# A helical minibinder against a putative zinc ribbon protein

The target is a putative zinc ribbon domain-containing protein from Methanococcoides. Its site combines nonpolar side chains, acidic residues and accessible loop backbone.

Target sequence: MDMKEFEGMVFCQSCGMPLGKDEDFGTNADGIKNDEYCLYCYQTGKFTQPDITLEEMIEQTSKAIDKEGVMSLEEAKELSQQNIPKLKRWK

Starting minibinder, 68 residues: QNLAGLSPTEREIVRLKRLIELTRRRKEQKRREREAAGGEEHETYEERVLRQTLYLLFTSLMNYLAAQ

Predicted structure:
């Protein structure tokens, strides 16, 4: 099992998306990349879904994983539930 | 691998390893489809979701390995 692709990687503190390349990061109000959040969650200094709840983020993430067809929705929910609540945005 | 005789933790490790492999194959499939369609250099959203999935699976796997 090759794990090198995950070494030194950081994650979006809102949705858990890995942040490896500059294009993965969201942007601050001044256009500089934000070090904590991904492009899908954070743009121009603001959360793209400012009112989404933790439960909704878990459901959204679980449905996205389920759509890719690699595990059941139940498994995707367990995986999201174990990981998303630990992220900085939801503490 | 035969699951009979494995502890609950060992069964989860086997399951997570299989899901990691399946997810890696699906991500590679999506990459090839993007390239065949005259594709862009950048990962699609679906490919990023699969990369996210691999990381979450890997994190869970490491937690179970540490519990042994």

The binder's second helix lies against the target's Phe6, Phe11 and Cys15 to Pro18 loop, and against target helices bearing Ile65, Glu68 and Leu79. Its first helix reaches target residues including Glu5, Val70 and Glu75.

All structures and binding outcomes here are computed predictions, not laboratory measurements. Each round applies substitutions to the baseline, the best design so far, and they are kept only if the variant ranks higher.

## Round 1: L50W/L54Q

In the binder's second helix, Leu50 rests against the target's Glu68, and Leu54 against its Phe6. With both replaced, the variant scores far below the baseline.

No reliable binding arrangement emerges. Tryptophan may be too bulky, or glutamine too polar beside an aromatic ring, but their effects cannot be separated.

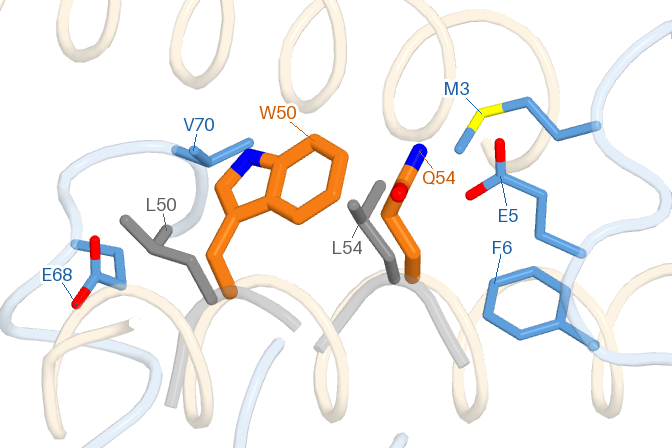
L50W/L54Q near target Phe6 and Glu68, with old side chains in gray, new ones in orange and target residues in blue. Here and below, any dashes link polar atoms that lie close in one sampled model; the text counts only contacts that most of the models share.

## Round 2: Y55W

Binder Tyr55, in the second helix, touches the target's Phe11. Tryptophan leaves the ranking essentially unchanged and is not kept.

The larger ring reaches target Phe6 and Pro18 as well as Phe11, so extra nonpolar contact alone seems to bring little here.

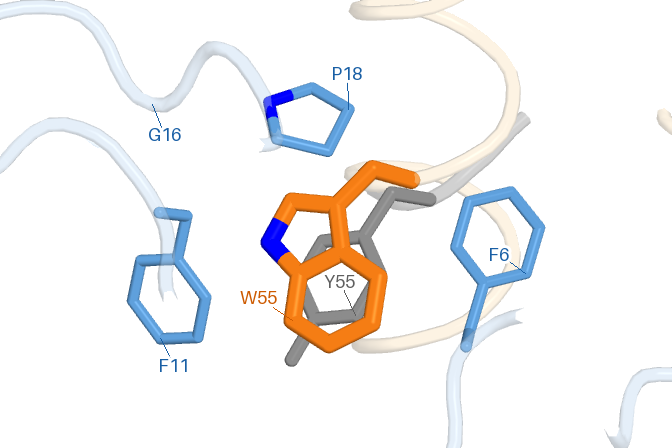
Y55W among target Phe6, Phe11, Gly16 and Pro18.

## Round 3: R51F/L56F

Binder Arg51 lies against target Pro18 and forms a salt bridge with Asp24, while binder Leu56 meets target Leu79 and Asn83. Phenylalanine at both second-helix positions ranks much lower.

The binder shifts, bringing Phe51 to target Phe6 and Phe56 to target Asn83 and Lys86. The salt bridge disappears, as does binder Gln52's hydrogen bond to the target backbone. One or both rings probably fit the original arrangement poorly.

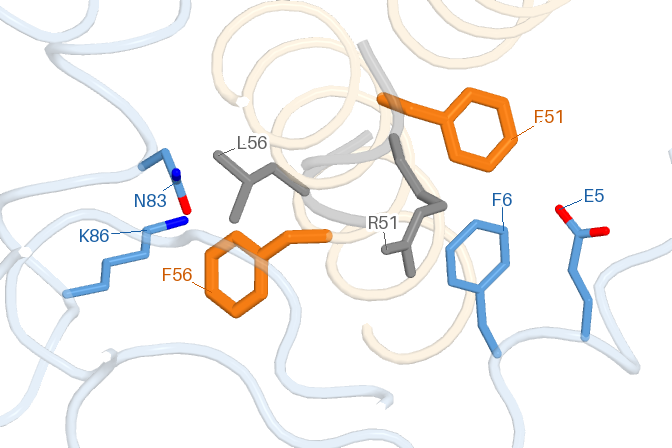
R51F/L56F near target Phe6, Asn83 and Lys86, with the old binder laid onto the new pose.

## Round 4: R48F/S60Y

On the second helix, Arg48 touches target Met17 and Tyr40 and pairs with the acidic Glu23 and Asp24. Binder Ser60 hydrogen-bonds to target Gln82. The double substitution scores below the baseline.

Phe48 contacts target Met17, Cys38 and Tyr40, while Tyr60 hydrogen-bonds to target Glu78 and leans on Leu79 and Gln82. The lost polar interactions may outweigh these gains, though either substitution could be responsible.

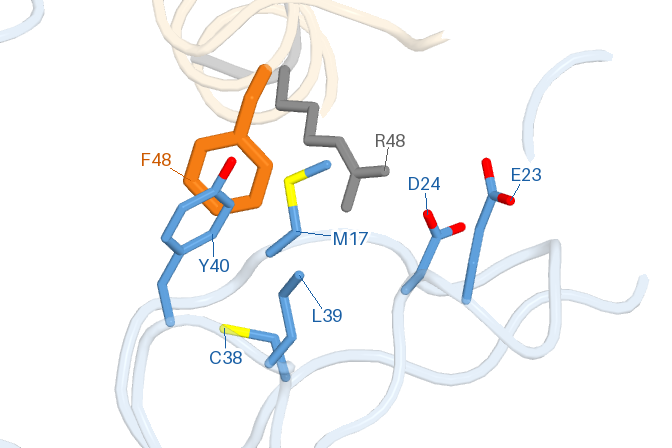
R48F beside target Met17, Glu23, Asp24 and Tyr40.

## Round 5: E46L

Glu46, early in the binder's second helix, sits against target Glu68. Leucine here ranks far lower.

The complex can no longer be modelled with confidence. Removing an acid next to another acid might seem helpful, and the contacts do not explain the loss.

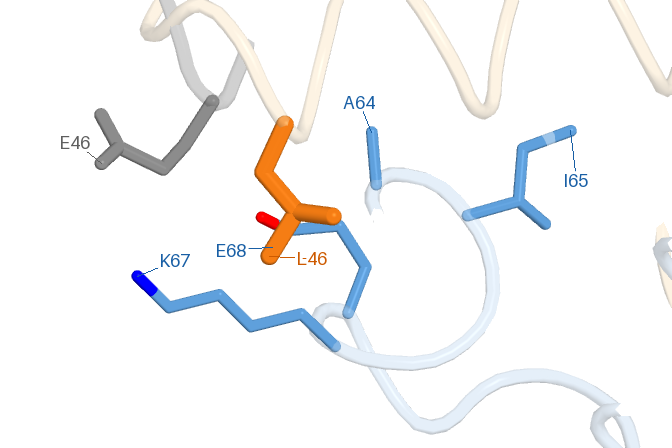
E46L near target Ala64, Lys67 and Glu68, with the variant laid onto the earlier pose.

## Round 6: R24N

Arg24, in the binder's first helix, forms a salt bridge with target Glu5. The asparagine variant scores above the baseline and takes its place.

Asn24 hydrogen-bonds to the backbone of target Met1, which binder Leu54 and Phe58 now also touch. A shorter polar side chain may let the target's amino terminus settle against the binder.

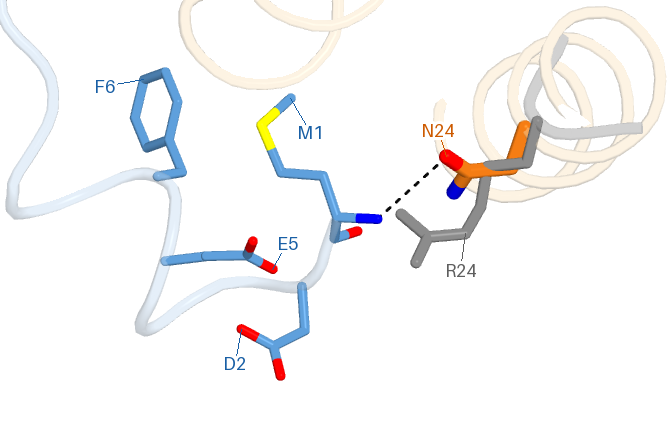
R24N beside target Met1, Asp2, Glu5 and Phe6.

## Round 7: L22R/Y55N

Leu22, in the first helix, only grazes target Val70. Binder Tyr55 contacts target Phe6, Phe11 and Gly16 in this baseline. The pair of substitutions ranks higher, and both are carried forward.

Arg22 lies against Val70 and hydrogen-bonds to its backbone. Asn55 touches target Phe11 and Pro18 and bonds to the Gly16 backbone. Binder Arg51 gains a bond to the Pro18 backbone, while Asn24 trades its bond to target Met1 for simple contact. Better pairing with loop backbone is a plausible cause, but neither substitution can be credited alone.

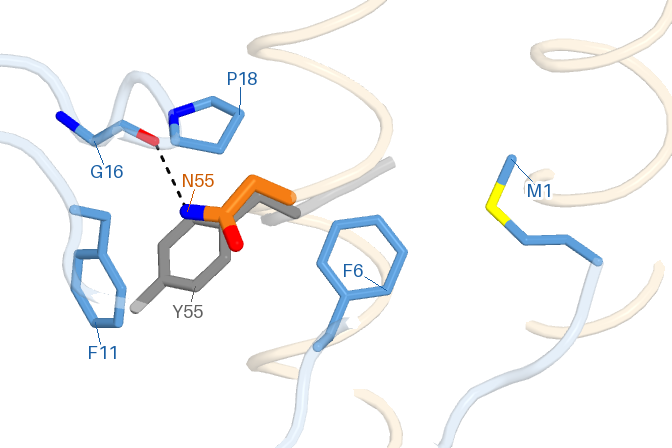
Y55N among target Phe6, Phe11, Gly16 and Pro18.

## Round 8: L56A

Binder Leu56 nestles against target Leu79 and Asn83. Trimmed to alanine, it gives a design that scores far below the baseline.

Ala56 retains both neighbours, but a methyl group probably leaves much of leucine's space unfilled. New contacts elsewhere, including a salt bridge from binder Lys30 to target Glu68, do not compensate.

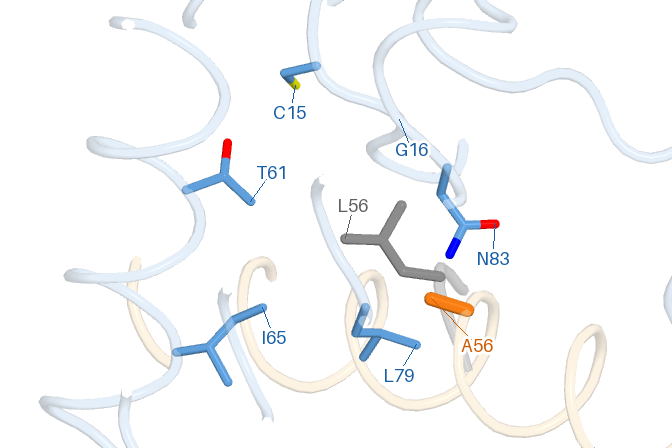
L56A near target Ile65, Leu79 and Asn83.

## Round 9: T53S

Thr53, midway along the binder's second helix, touches target Ile65. The serine variant ranks much lower.

It yields no dependable model of the complex. Serine keeps the hydroxyl but lacks threonine's methyl group, suggesting that this small nonpolar contact helps seat the helix.

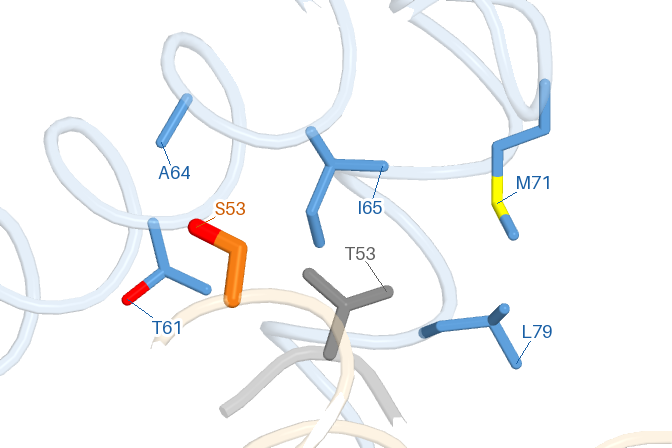
T53S near target Ile65, Met71 and Leu79.

## Round 10: N24V/N55K

Binder Asn24 touches target Met1, and binder Asn55 bonds to the target's Gly16 backbone beside Phe11 and Pro18. Replacing both gives a variant that scores far below the baseline.

Val24 still meets Met1. Lys55 contacts target Phe6, Phe11 and Pro18 but makes no backbone bond. That loss may matter, although valine could also contribute.

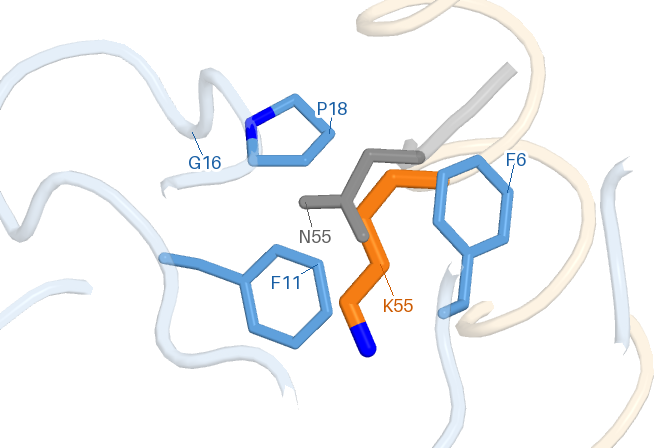
N55K among target Phe6, Phe11, Gly16 and Pro18.

## Round 11: L50R/F58Y

Binder Leu50 lies against target Glu68, and Phe58, further along the same helix, against target Met3 and Phe6. This combination ranks far lower.

The binder cannot be placed confidently, despite the potential for arginine to pair with Glu68. As in round 1, losing Leu50 may be the cause, but a new hydroxyl beside nonpolar target residues is also a candidate.

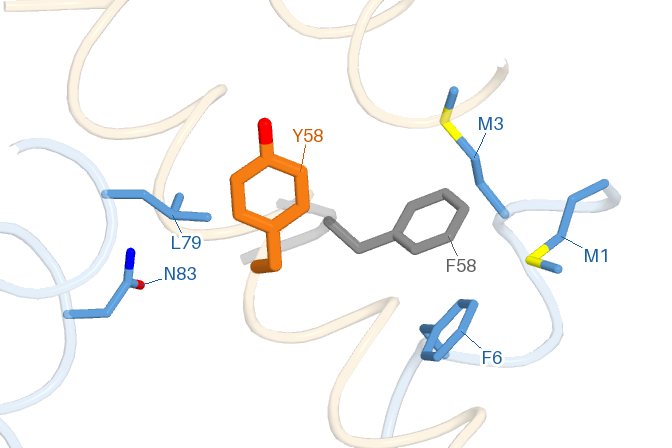
F58Y near target Met1, Met3 and Phe6, with the variant laid onto the earlier pose.

## Round 12: N55Y/S60G

Binder Asn55 bonds to the backbone of target Gly16, and binder Ser60 to target Gln82 and Asn83. With tyrosine restored and glycine introduced, the design scores far below the baseline.

Tyr55 touches only target Phe11, Gly60 has no lasting contact, and binder Thr53 loses target Ile65. Both the missing hydrogen bonds and glycine's tendency to loosen helices could play a part.

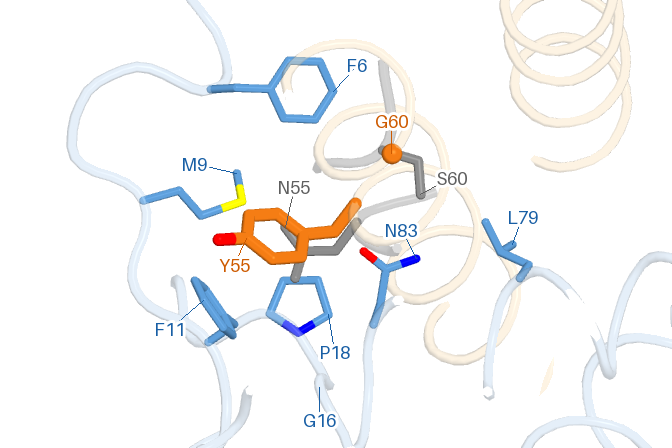
N55Y/S60G near target Phe11, Gly16, Leu79 and Asn83.

## Round 13: L56E

Binder Leu56, next to target Leu79 and Asn83, becomes glutamate. The result ranks much lower.

Glu56 keeps these neighbours, but target Pro18 loses its bond with binder Arg51 and its contact with Asn55. Burying a charge here is probably costly. Together with the alanine result, this suggests a need for both volume and nonpolar character.

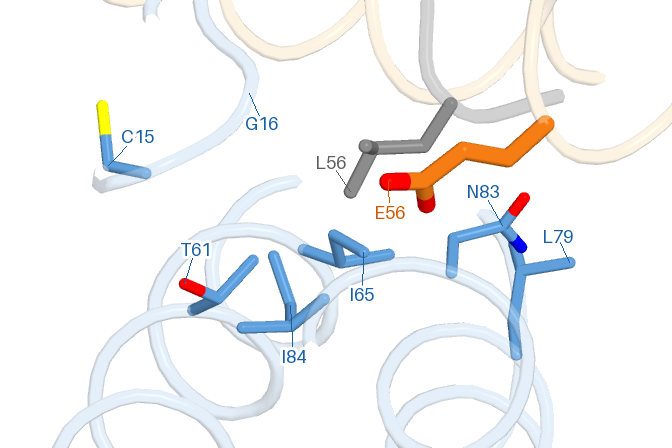
L56E among target Ile65, Leu79, Asn83 and Ile84.

## Round 14: K17V/Q52Y

Lys17, in the first helix, has no persistent target contact in this baseline. Gln52, in the second, touches target Met17 and bonds to the Cys15 backbone. The variant scores far below the baseline.

Val17 likewise finds no partner. Tyr52 keeps the bond and spreads over target Gly16, Met17, Pro18 and Ile65, while binder Thr53 loses Ile65 and Arg51 its backbone bond. The ring may crowd its neighbours, though an effect of valine is not excluded.

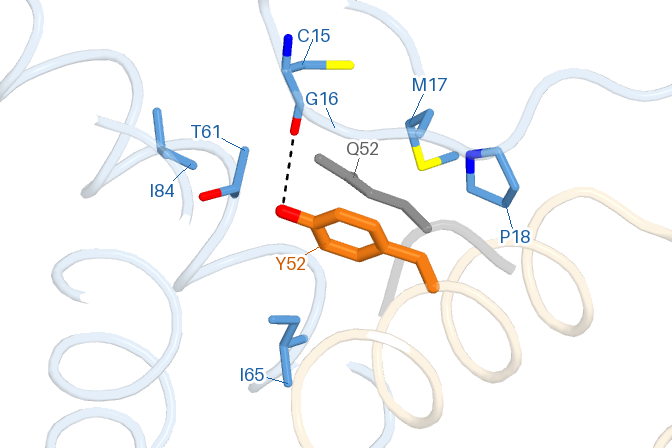
Q52Y beside target Cys15, Gly16, Met17, Pro18 and Ile65.

## Round 15: E46P/R51V

Binder Glu46 meets target Glu68, and binder Arg51 engages target Pro18 and Asp24. Substituting both, the design ranks far lower.

Pro46 only brushes Glu68, and Val51 makes no stable contact. Valine is probably too short to replace arginine, and proline may disturb the helix.

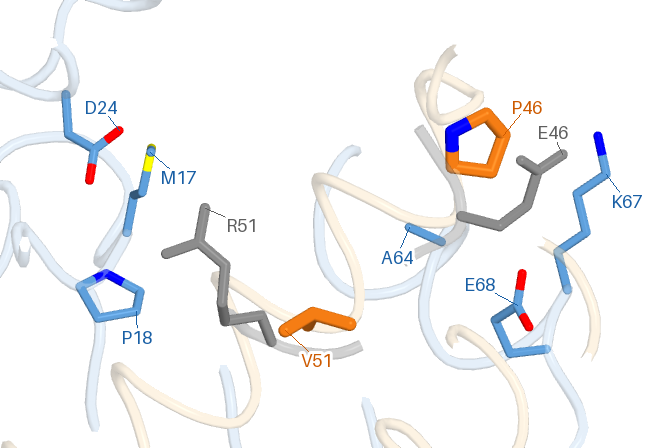
E46P/R51V near target Pro18, Asp24 and Glu68.

## Round 16: R15K

Arg15, in the binder's first helix, forms a salt bridge with target Glu75. Lysine scores about level with the baseline, which stays in place.

Lys15 has no consistent partner, so this salt bridge appears to contribute little.

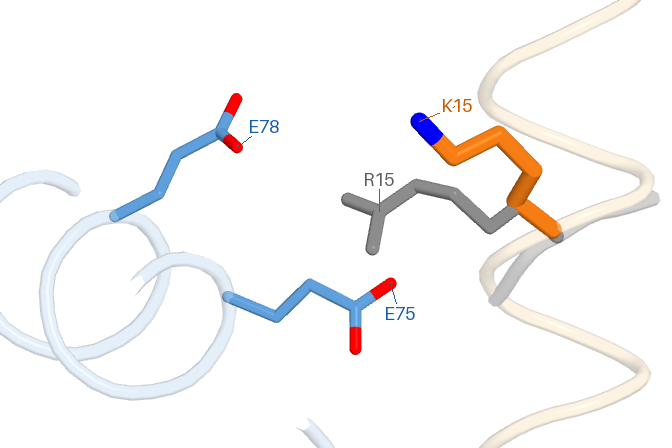
R15K near target Glu75 and Glu78.

## Round 17: R22K

Binder Arg22 touches target Val70 and bonds to its backbone. With lysine the ranking hardly moves, and arginine is retained.

Lys22 keeps the contact without the hydrogen bond. That bond therefore seems dispensable and is unlikely to explain the gain in round 7.

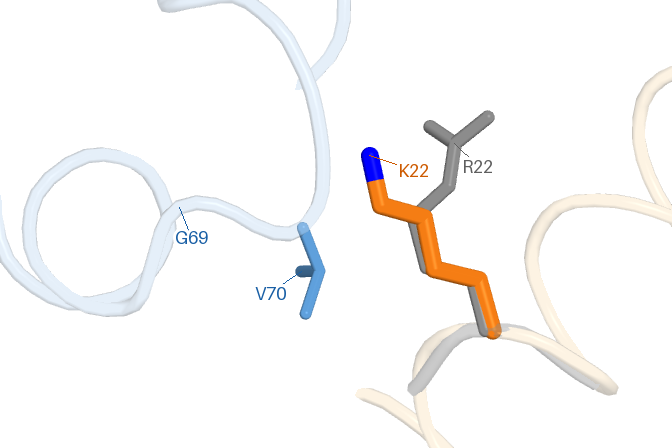
R22K beside target Gly69 and Val70.

## Round 18: E43R/R51D

Glu43, in the binder's loop, makes glancing contact with target Tyr40. Binder Arg51 bonds to the target's Pro18 backbone and pairs with Asp24. The variant ranks about even with the baseline and is not adopted.

Asp51 still touches Pro18, and Arg43 now forms the salt bridge with Asp24. One substitution may offset the other, with the positive charge supplied from a different position.

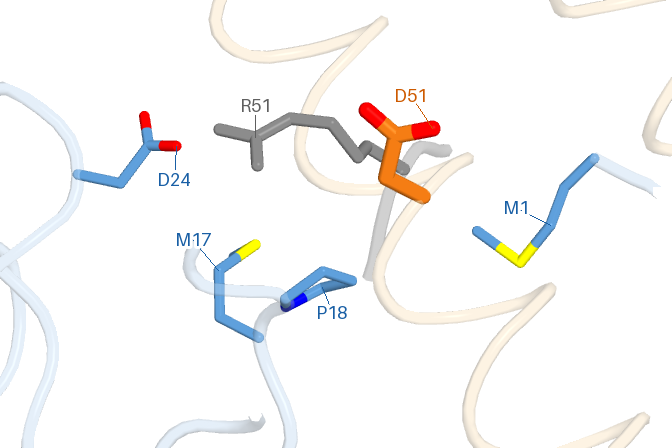
R51D near target Met17, Pro18 and Asp24.

## The final design and what the target favors

The best design is the round 7 variant, carrying L22R/R24N/Y55N. It ranks higher than the start, and its interface is predicted with confidence.

Final sequence: QNLAGLSPTEREIVRLKRLIERTNRRKEQKRREREAAGGEEHETYEERVLRQTLNLLFTSLMNYLAAQ

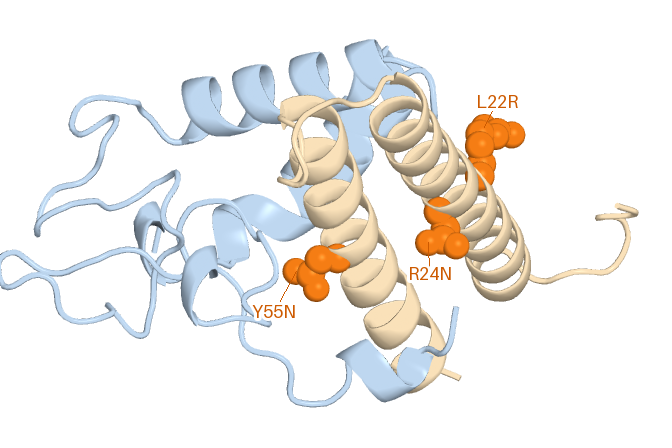
The final complex, with the target pale blue, the binder pale orange and the side chains of L22R/R24N/Y55N as orange spheres.

The predictions favor an interface carried by the binder's second helix, with closely fitted side chains. Single substitutions give the clearest evidence: a medium-sized nonpolar Leu56 against target Leu79 and Asn83, the methyl-bearing Thr53 against target Ile65, and, for unclear reasons, glutamate over leucine at binder position 46. Paired substitutions tentatively support nonpolar Leu50 and Phe58.

Compact polar side chains appear to suit the surrounding positions: Gln52 and Asn55 at the backbone of target Cys15 and Gly16, and Ser60 at target Gln82 and Asn83. A positive charge within reach of target Asp24 also seems favored, whether from binder position 51 or 43. On the first helix, asparagine is preferred to arginine at position 24, while positions 15 and 22 accept either arginine or lysine.

The predictions argue against shrinking binder positions 53 or 56, or placing an acid at 56. Designs with new aromatic rings at 48, 50, 51, 52, 56 or 60 also rank lower, though always as double substitutions. At this site, touching more of the target does not by itself improve predicted binding.